# Reading a nanobody interface, mutation by mutation

The starting design is a nanobody, a single antibody domain of 117 residues, modelled against a DUF3850 domain-containing protein. Every structure and outcome here is computed, not measured: each effect comes from comparing how well predicted interfaces score.

Target sequence: MSNTVHKKILPEYFDLVKKGIKKFELRKDEDDIQVNDFLVLDEWNGKEYTGRYVAEQVVYVLRNASQYGLMEGYCIIGFY

Starting nanobody: EVQLVESGGGLVQTGGSLRLSCTASGSISIFDYMGWYRQVPGTQYELVAGILDDGRKRYEDSVKGRFTISRDNAKNTLYLQMNSLKPEDTGMYYCAGINFRRNSESWGQGTQVTVSS

Residues are numbered sequentially along each chain, without an antibody numbering scheme, and mutations are always in the nanobody.

The nanobody sits across the target's beta strands, using all three binding loops. From CDR1, Asp32 meets target Tyr53 and Tyr33 rests on target Phe38. From CDR2, Arg56 pairs with target Glu56, while Arg58 reaches target Asn36. CDR3 brings Ile98 and Phe100 against the surface around target Phe38, and Arg101 against target Tyr53. In the framework, Leu47 touches target Asn36 and Trp107 touches target Met1.

Each new design is compared with the baseline, the best design up to that point.

## I98Y

What happens when Ile98, which leans on target Phe38, becomes tyrosine? The design comes out behind in the prediction. It has no reliable placement on the target, so there are no contacts to explain why, and the starting design remains the baseline.

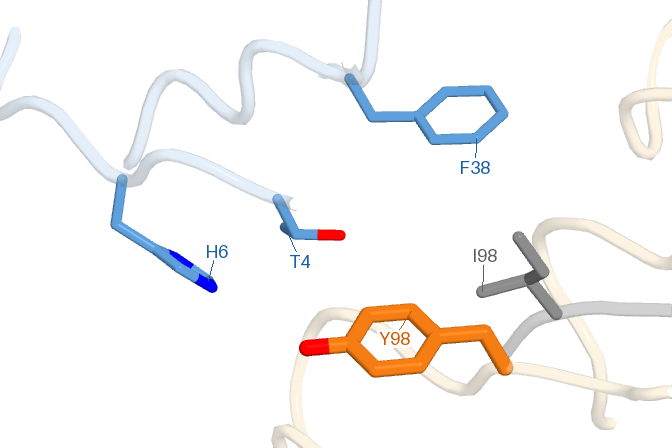
I98Y near target Thr4, His6 and Phe38, with the old side chain gray, the new one orange and target residues blue. These views use one predicted model apiece and draw its polar contacts as dashes; only those that persist from model to model count as bonds in the text.

## R58K

Can lysine stand in for Arg58, which hydrogen-bonds to target Asn36 and the backbone of Val58 while resting on Val59? The swap is computed to be unfavorable, with no dependable binding arrangement. Positive charge alone seems insufficient, perhaps because lysine lacks arginine's broad, flat array of hydrogen-bond donors.

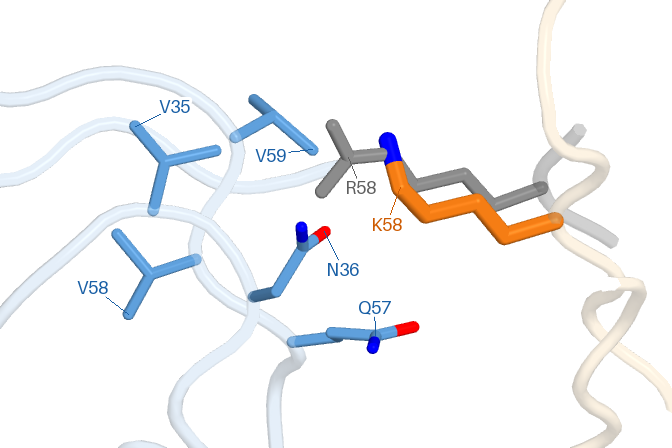
R58K beside target Asn36, Val58 and Val59.

## R58L

How does leucine fare in place of Arg58, between target Asn36, Val58 and Val59? It is inferior by the score, and the complex is uncertain. Leucine could suit the valines, but its side chain cannot make hydrogen bonds, which may be the cost.

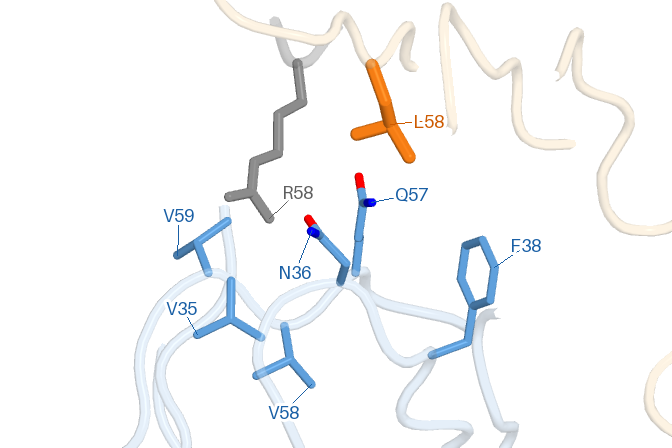
R58L with target Asn36, Phe38, Val58 and Val59.

## R58N

What about asparagine, a polar replacement for Arg58 and its bonds to target Asn36 and Val58? This design is predicted to bind more weakly, again without a clear placement. Asparagine can donate hydrogen bonds but is probably too short to span the site. The baseline keeps Arg58.

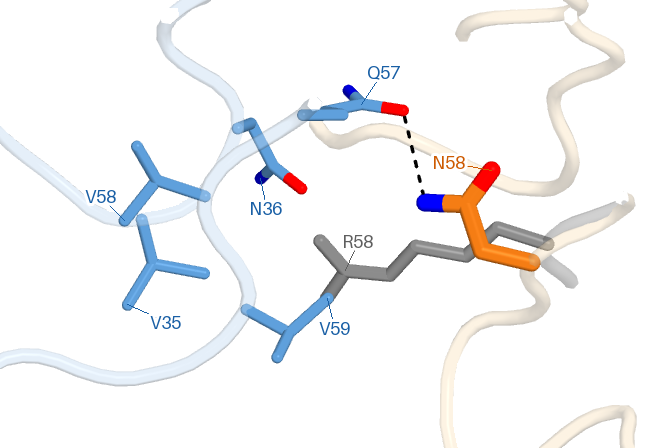
R58N near target Asn36, Gln57 and Val59.

## E105K

Glu105 in CDR3 only grazes target Met1 and Ser2, so what does reversing its charge do? The design comes out ahead in the prediction and becomes the baseline.

Lys105 hydrogen-bonds to target Asn3 and the backbone of Ser2. Framework Tyr37 also gains a bond to target Ser2, although Phe100 slips off target Thr4. A long, flexible donor plausibly suits the oxygen atoms along the start of the target chain.

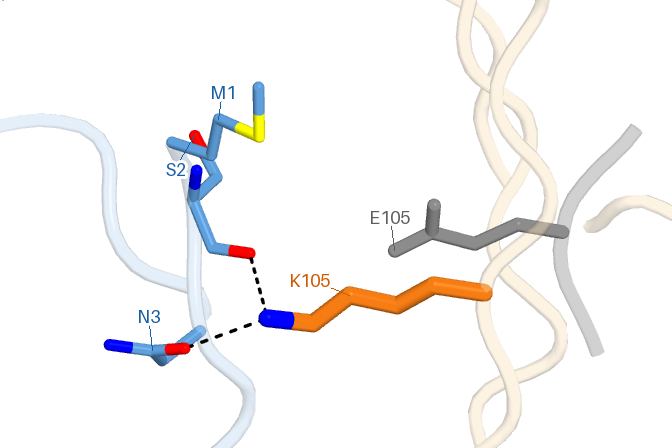
E105K next to target Met1, Ser2 and Asn3.

## K105D

Can aspartate take over from Lys105, now bonded to target Ser2 and Asn3? The mutation is computed to be unfavorable and leaves the binding arrangement unresolved, so lysine stays. Both acids tried here trail lysine, consistent with a site that prefers a hydrogen-bond donor.

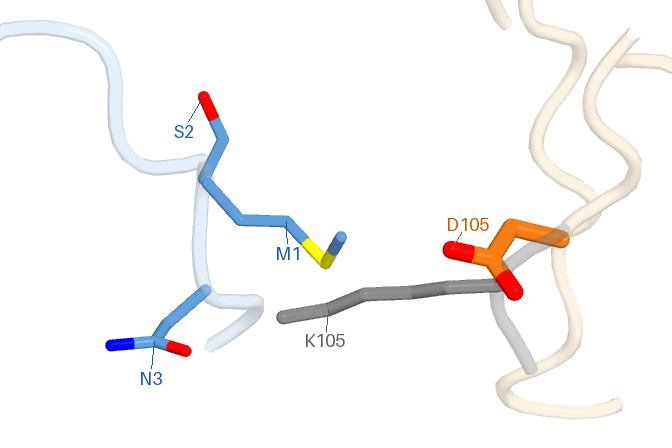
K105D beside target Met1, Ser2 and Asn3.

## I98Y with Lys105 in place

What does replacing Ile98, still against target Phe38, do in this baseline? This time tyrosine is superior by the score, and it is carried forward.

Tyr98 keeps the Phe38 contact, lies against target Ser2 and hydrogen-bonds to its backbone. Phe100 regains target Thr4, while Lys105 gives up its bonds. Tyrosine seems to bridge an aromatic patch and a polar backbone. Since the same mutation hurt alongside Glu105, its value depends on context, possibly on how the start of the target chain settles.

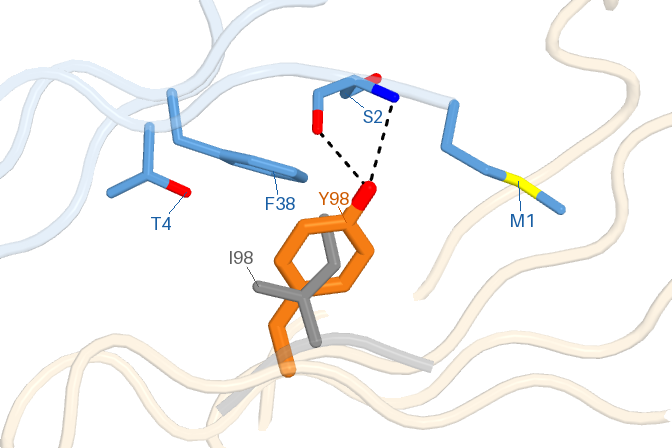
I98Y among target Met1, Ser2, Thr4 and Phe38.

## D32E

Asp32 touches and hydrogen-bonds to target Tyr53; does a longer acid change anything? The prediction is about level, and Asp32 stays.

Glu32 makes the same contacts, suggesting that either length fits. Elsewhere, Tyr33 bonds to target Gln57 and Asn103 engages target His6, but Arg56 loses its bond to target Ala55 and Arg58 leaves Gln57. These shifts may cancel out.

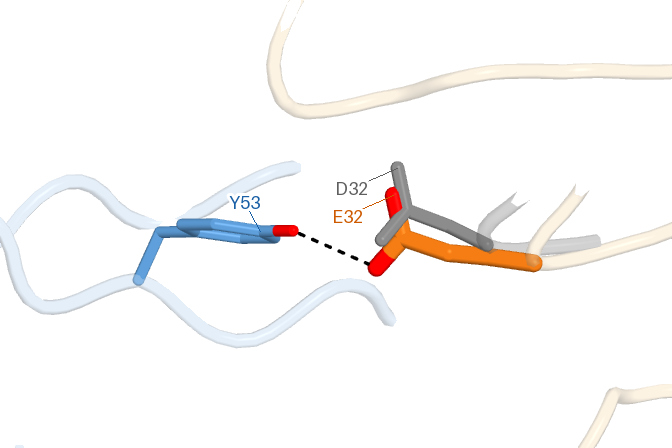
D32E beside target Tyr53.

## R56F

What if phenylalanine replaces Arg56, which forms a salt bridge with target Glu56 and hydrogen-bonds to the backbones of target Ala55 and Tyr80? The design is predicted to bind far more weakly and is dropped. No trustworthy complex emerges. A nonpolar ring supplies neither charge nor donors, which likely leaves these target groups without a partner.

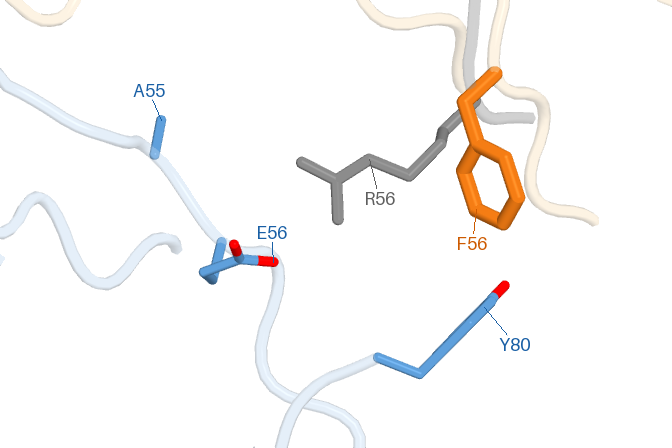
R56F laid onto the earlier design's pose, near target Ala55, Glu56 and Tyr80.

## K57M/F100N

How do methionine at 57 and asparagine at 100 fare together? Lys57 has no lasting target contact in this baseline, whereas Phe100 covers target Thr4, Phe38, Val40 and Ala55.

The pair falls far behind in the prediction, with no reliable placement, and neither is kept. Putting a small polar group on a largely hydrophobic patch is the likelier cause, though this design cannot separate the two mutations.

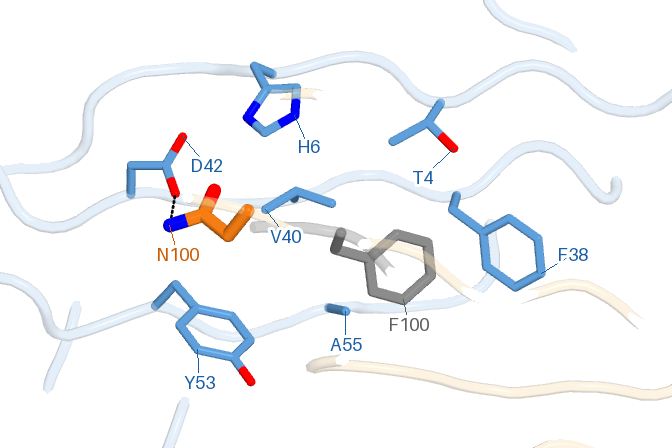
F100N with target Thr4, Phe38, Val40 and Ala55.

## R58F/Y98I

What follows from putting phenylalanine at 58 and returning 98 to isoleucine? In the baseline, Arg58 bonds to target Asn36 and touches Gln57 and Val59, while Tyr98 links target Ser2 and Phe38.

The combination is inferior by the score and is set aside. Phe58 retains only target Gln57, and Ile98 only Phe38. Lys105 recovers its bonds to target Ser2 and Asn3, but Arg56 loses target Tyr80. Both mutations remove hydrogen bonding, so either could contribute.

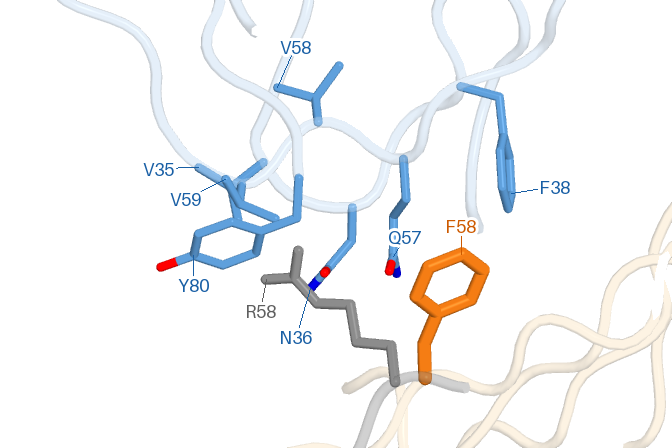
R58F near target Asn36, Gln57 and Val59.

## F100V

Can valine do the work of Phe100 on target Thr4, Phe38, Val40 and Ala55? It is computed to be strongly unfavorable, and the nanobody's position becomes uncertain. Being hydrophobic is apparently not enough: valine is probably too small to cover the patch. The baseline keeps Phe100.

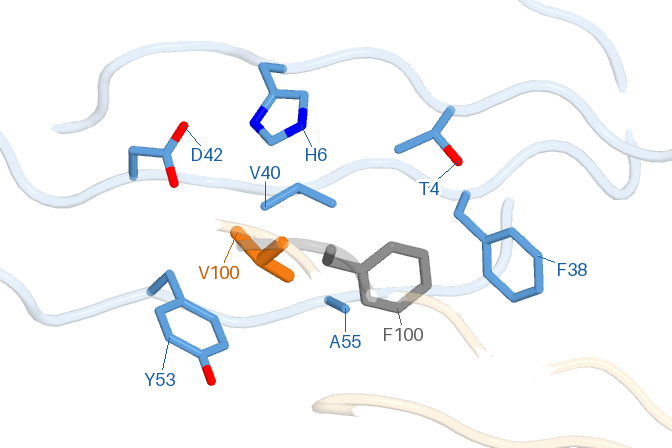
F100V facing target Thr4, Phe38, Val40 and Ala55.

## L52S

Leu52 in CDR2 just brushes target Ala55, so how does a small polar serine compare? The score is essentially unchanged, and the baseline stands.

Ser52 makes no persistent contact, suggesting that leucine adds little. Arg56 loses its salt bridge and backbone bonds, while Tyr33 bonds to target Gln57 and Lys105 to target Ser2. Those gains may offset the losses.

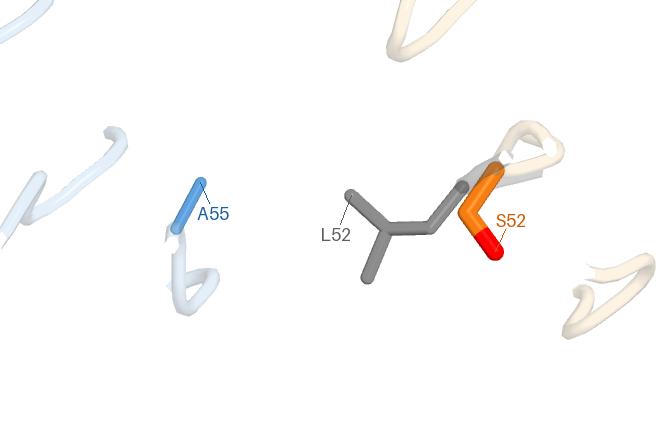
L52S near target Ala55.

## Y33W

Does a larger ring matter at Tyr33, which rests on target Phe38? The prediction shows no real difference, so tyrosine stays.

Trp33 touches the same residue, and its extra area finds no new partner. Elsewhere, Tyr37 trades packing against target Ser2 for a bond to its backbone, and Arg58 touches target Tyr80. Either aromatic seems adequate.

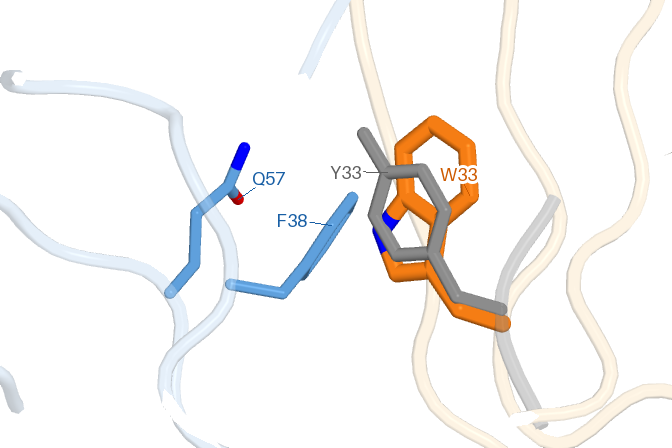
Y33W beside target Phe38 and Gln57.

## K57I/S106K

Neither Lys57 nor Ser106 holds a stable contact with the target; what happens when they become isoleucine and lysine? The design is predicted to bind more tightly, and both mutations enter the baseline.

The new residues also stay clear of the target, although neighboring Lys105 regains its bond to the backbone of target Ser2. The contacts do little to explain the gain. An indirect effect on loop shape is possible, and neither mutation can be credited alone.

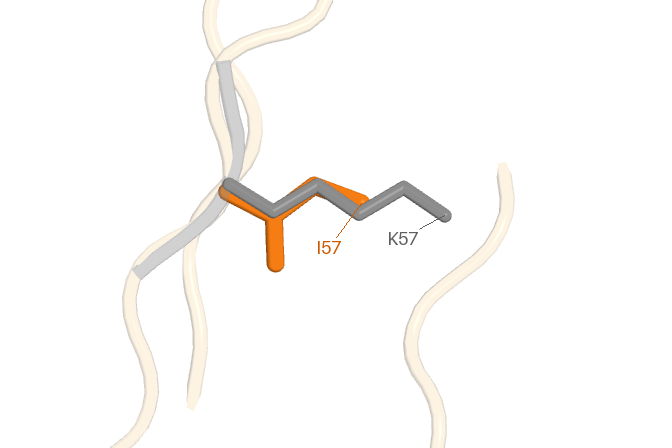
K57I, with no target residue close enough to be drawn.

## Y98R

Can arginine replace Tyr98, which touches target Ser2 and Phe38 and bonds to the Ser2 backbone? The design is far inferior by the score, and Tyr98 stays.

Arg98 keeps the backbone bond and the Phe38 contact but no longer lies against Ser2. Tyr37 loses its hold on target Met1 and its bond to Ser2, and Lys105 loses its Ser2 bond too, while Asp32 gains packing with target Tyr53. A flexible, charged side chain may support this cluster poorly, especially with Lys105 nearby.

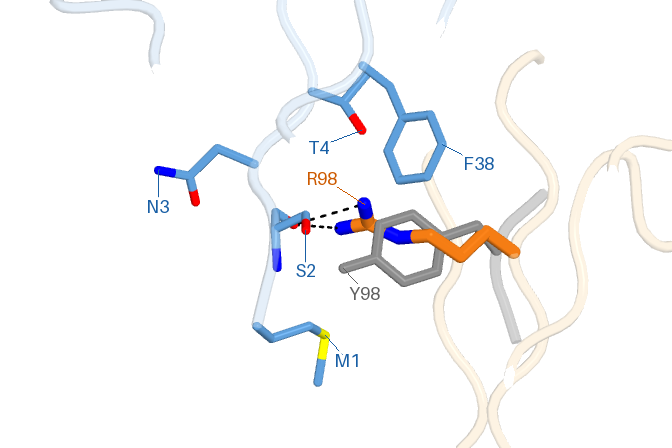
Y98R among target Met1, Ser2, Asn3 and Phe38.

## L52F

What does phenylalanine do in place of Leu52, now just within reach of target Phe38 and Ala55? It comes out ahead in the prediction and joins the baseline.

Phe52 spreads over target Phe38, Ala55, Glu56 and Gln57. Tyr33 now touches and bonds to target Gln57, and Asp32 settles against target Tyr53, though Arg56 loses its bond to target Tyr80. Since serine was neutral here, the likely explanation is that the ring fills space neither smaller residue could.

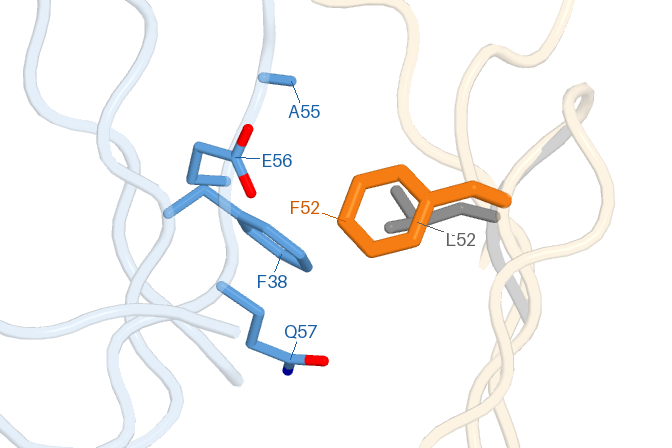
L52F against target Phe38, Ala55, Glu56 and Gln57.

## R56E

What comes of reversing the charge of Arg56, which pairs with target Glu56 and bonds to the backbone of target Ala55? The mutation is computed to be unfavorable, and arginine stays.

The nanobody's new glutamate holds no steady contact. Tyr33 lets go of target Gln57 and Phe52 of target Ala55, while Arg58 picks up target Tyr80. Charge repulsion may contribute, but uncharged phenylalanine also did badly, so losing arginine's polar interactions is the likely common cause.

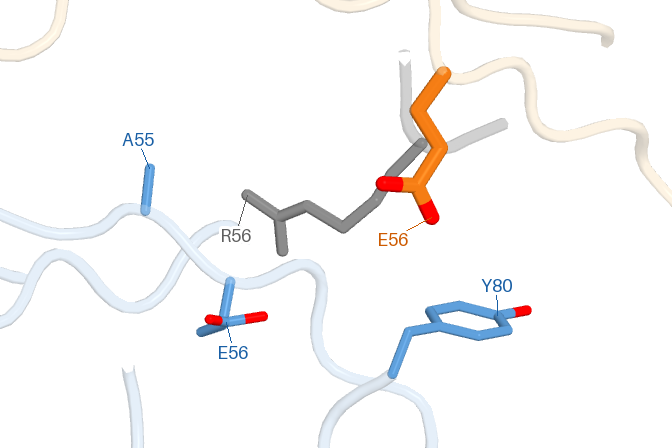
R56E near target Ala55, Glu56 and Tyr80.

## What this target wants from a binder

The best design carries L52F/K57I/I98Y/E105K/S106K. It is far superior to the start by the score, and its interface is predicted with confidence.

Final nanobody: EVQLVESGGGLVQTGGSLRLSCTASGSISIFDYMGWYRQVPGTQYELVAGIFDDGRIRYEDSVKGRFTISRDNAKNTLYLQMNSLKPEDTGMYYCAGYNFRRNSKKWGQGTQVTVSS

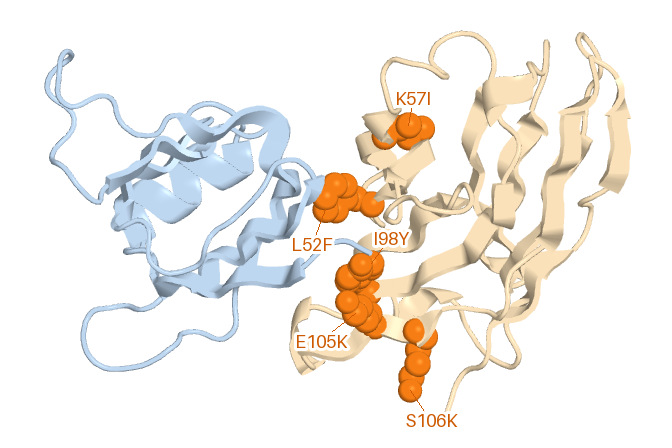
The final complex, with the target pale blue, the nanobody pale orange and side chains that differ from the start as orange spheres.

The predictions favor aromatic rings around target Phe38. The nanobody's Phe100 covers the patch extending to target Val40, Phe52 fills the space toward target Gln57, and Tyr33 adds a contact that tryptophan can also provide.

They also favor long polar side chains beside that core: Arg56 for target Glu56 and the Ala55 backbone, and Arg58 for target Asn36. At target Tyr53, either acid serves at position 32, alongside the unvaried Arg101.

At the start of the target chain, they favor Tyr98 together with Lys105, while framework Tyr37, Tyr45, Tyr94 and Trp107 gather around target Met1. Lys105 has no firm contact in the final model, so its role may be indirect, like that of the Ile57 and Lys106 pair.

By these predictions, the things to avoid are shrinking Phe100, replacing Arg56 or Arg58, putting arginine at 98 or an acid at 105, and introducing Tyr98 while position 105 is still glutamate.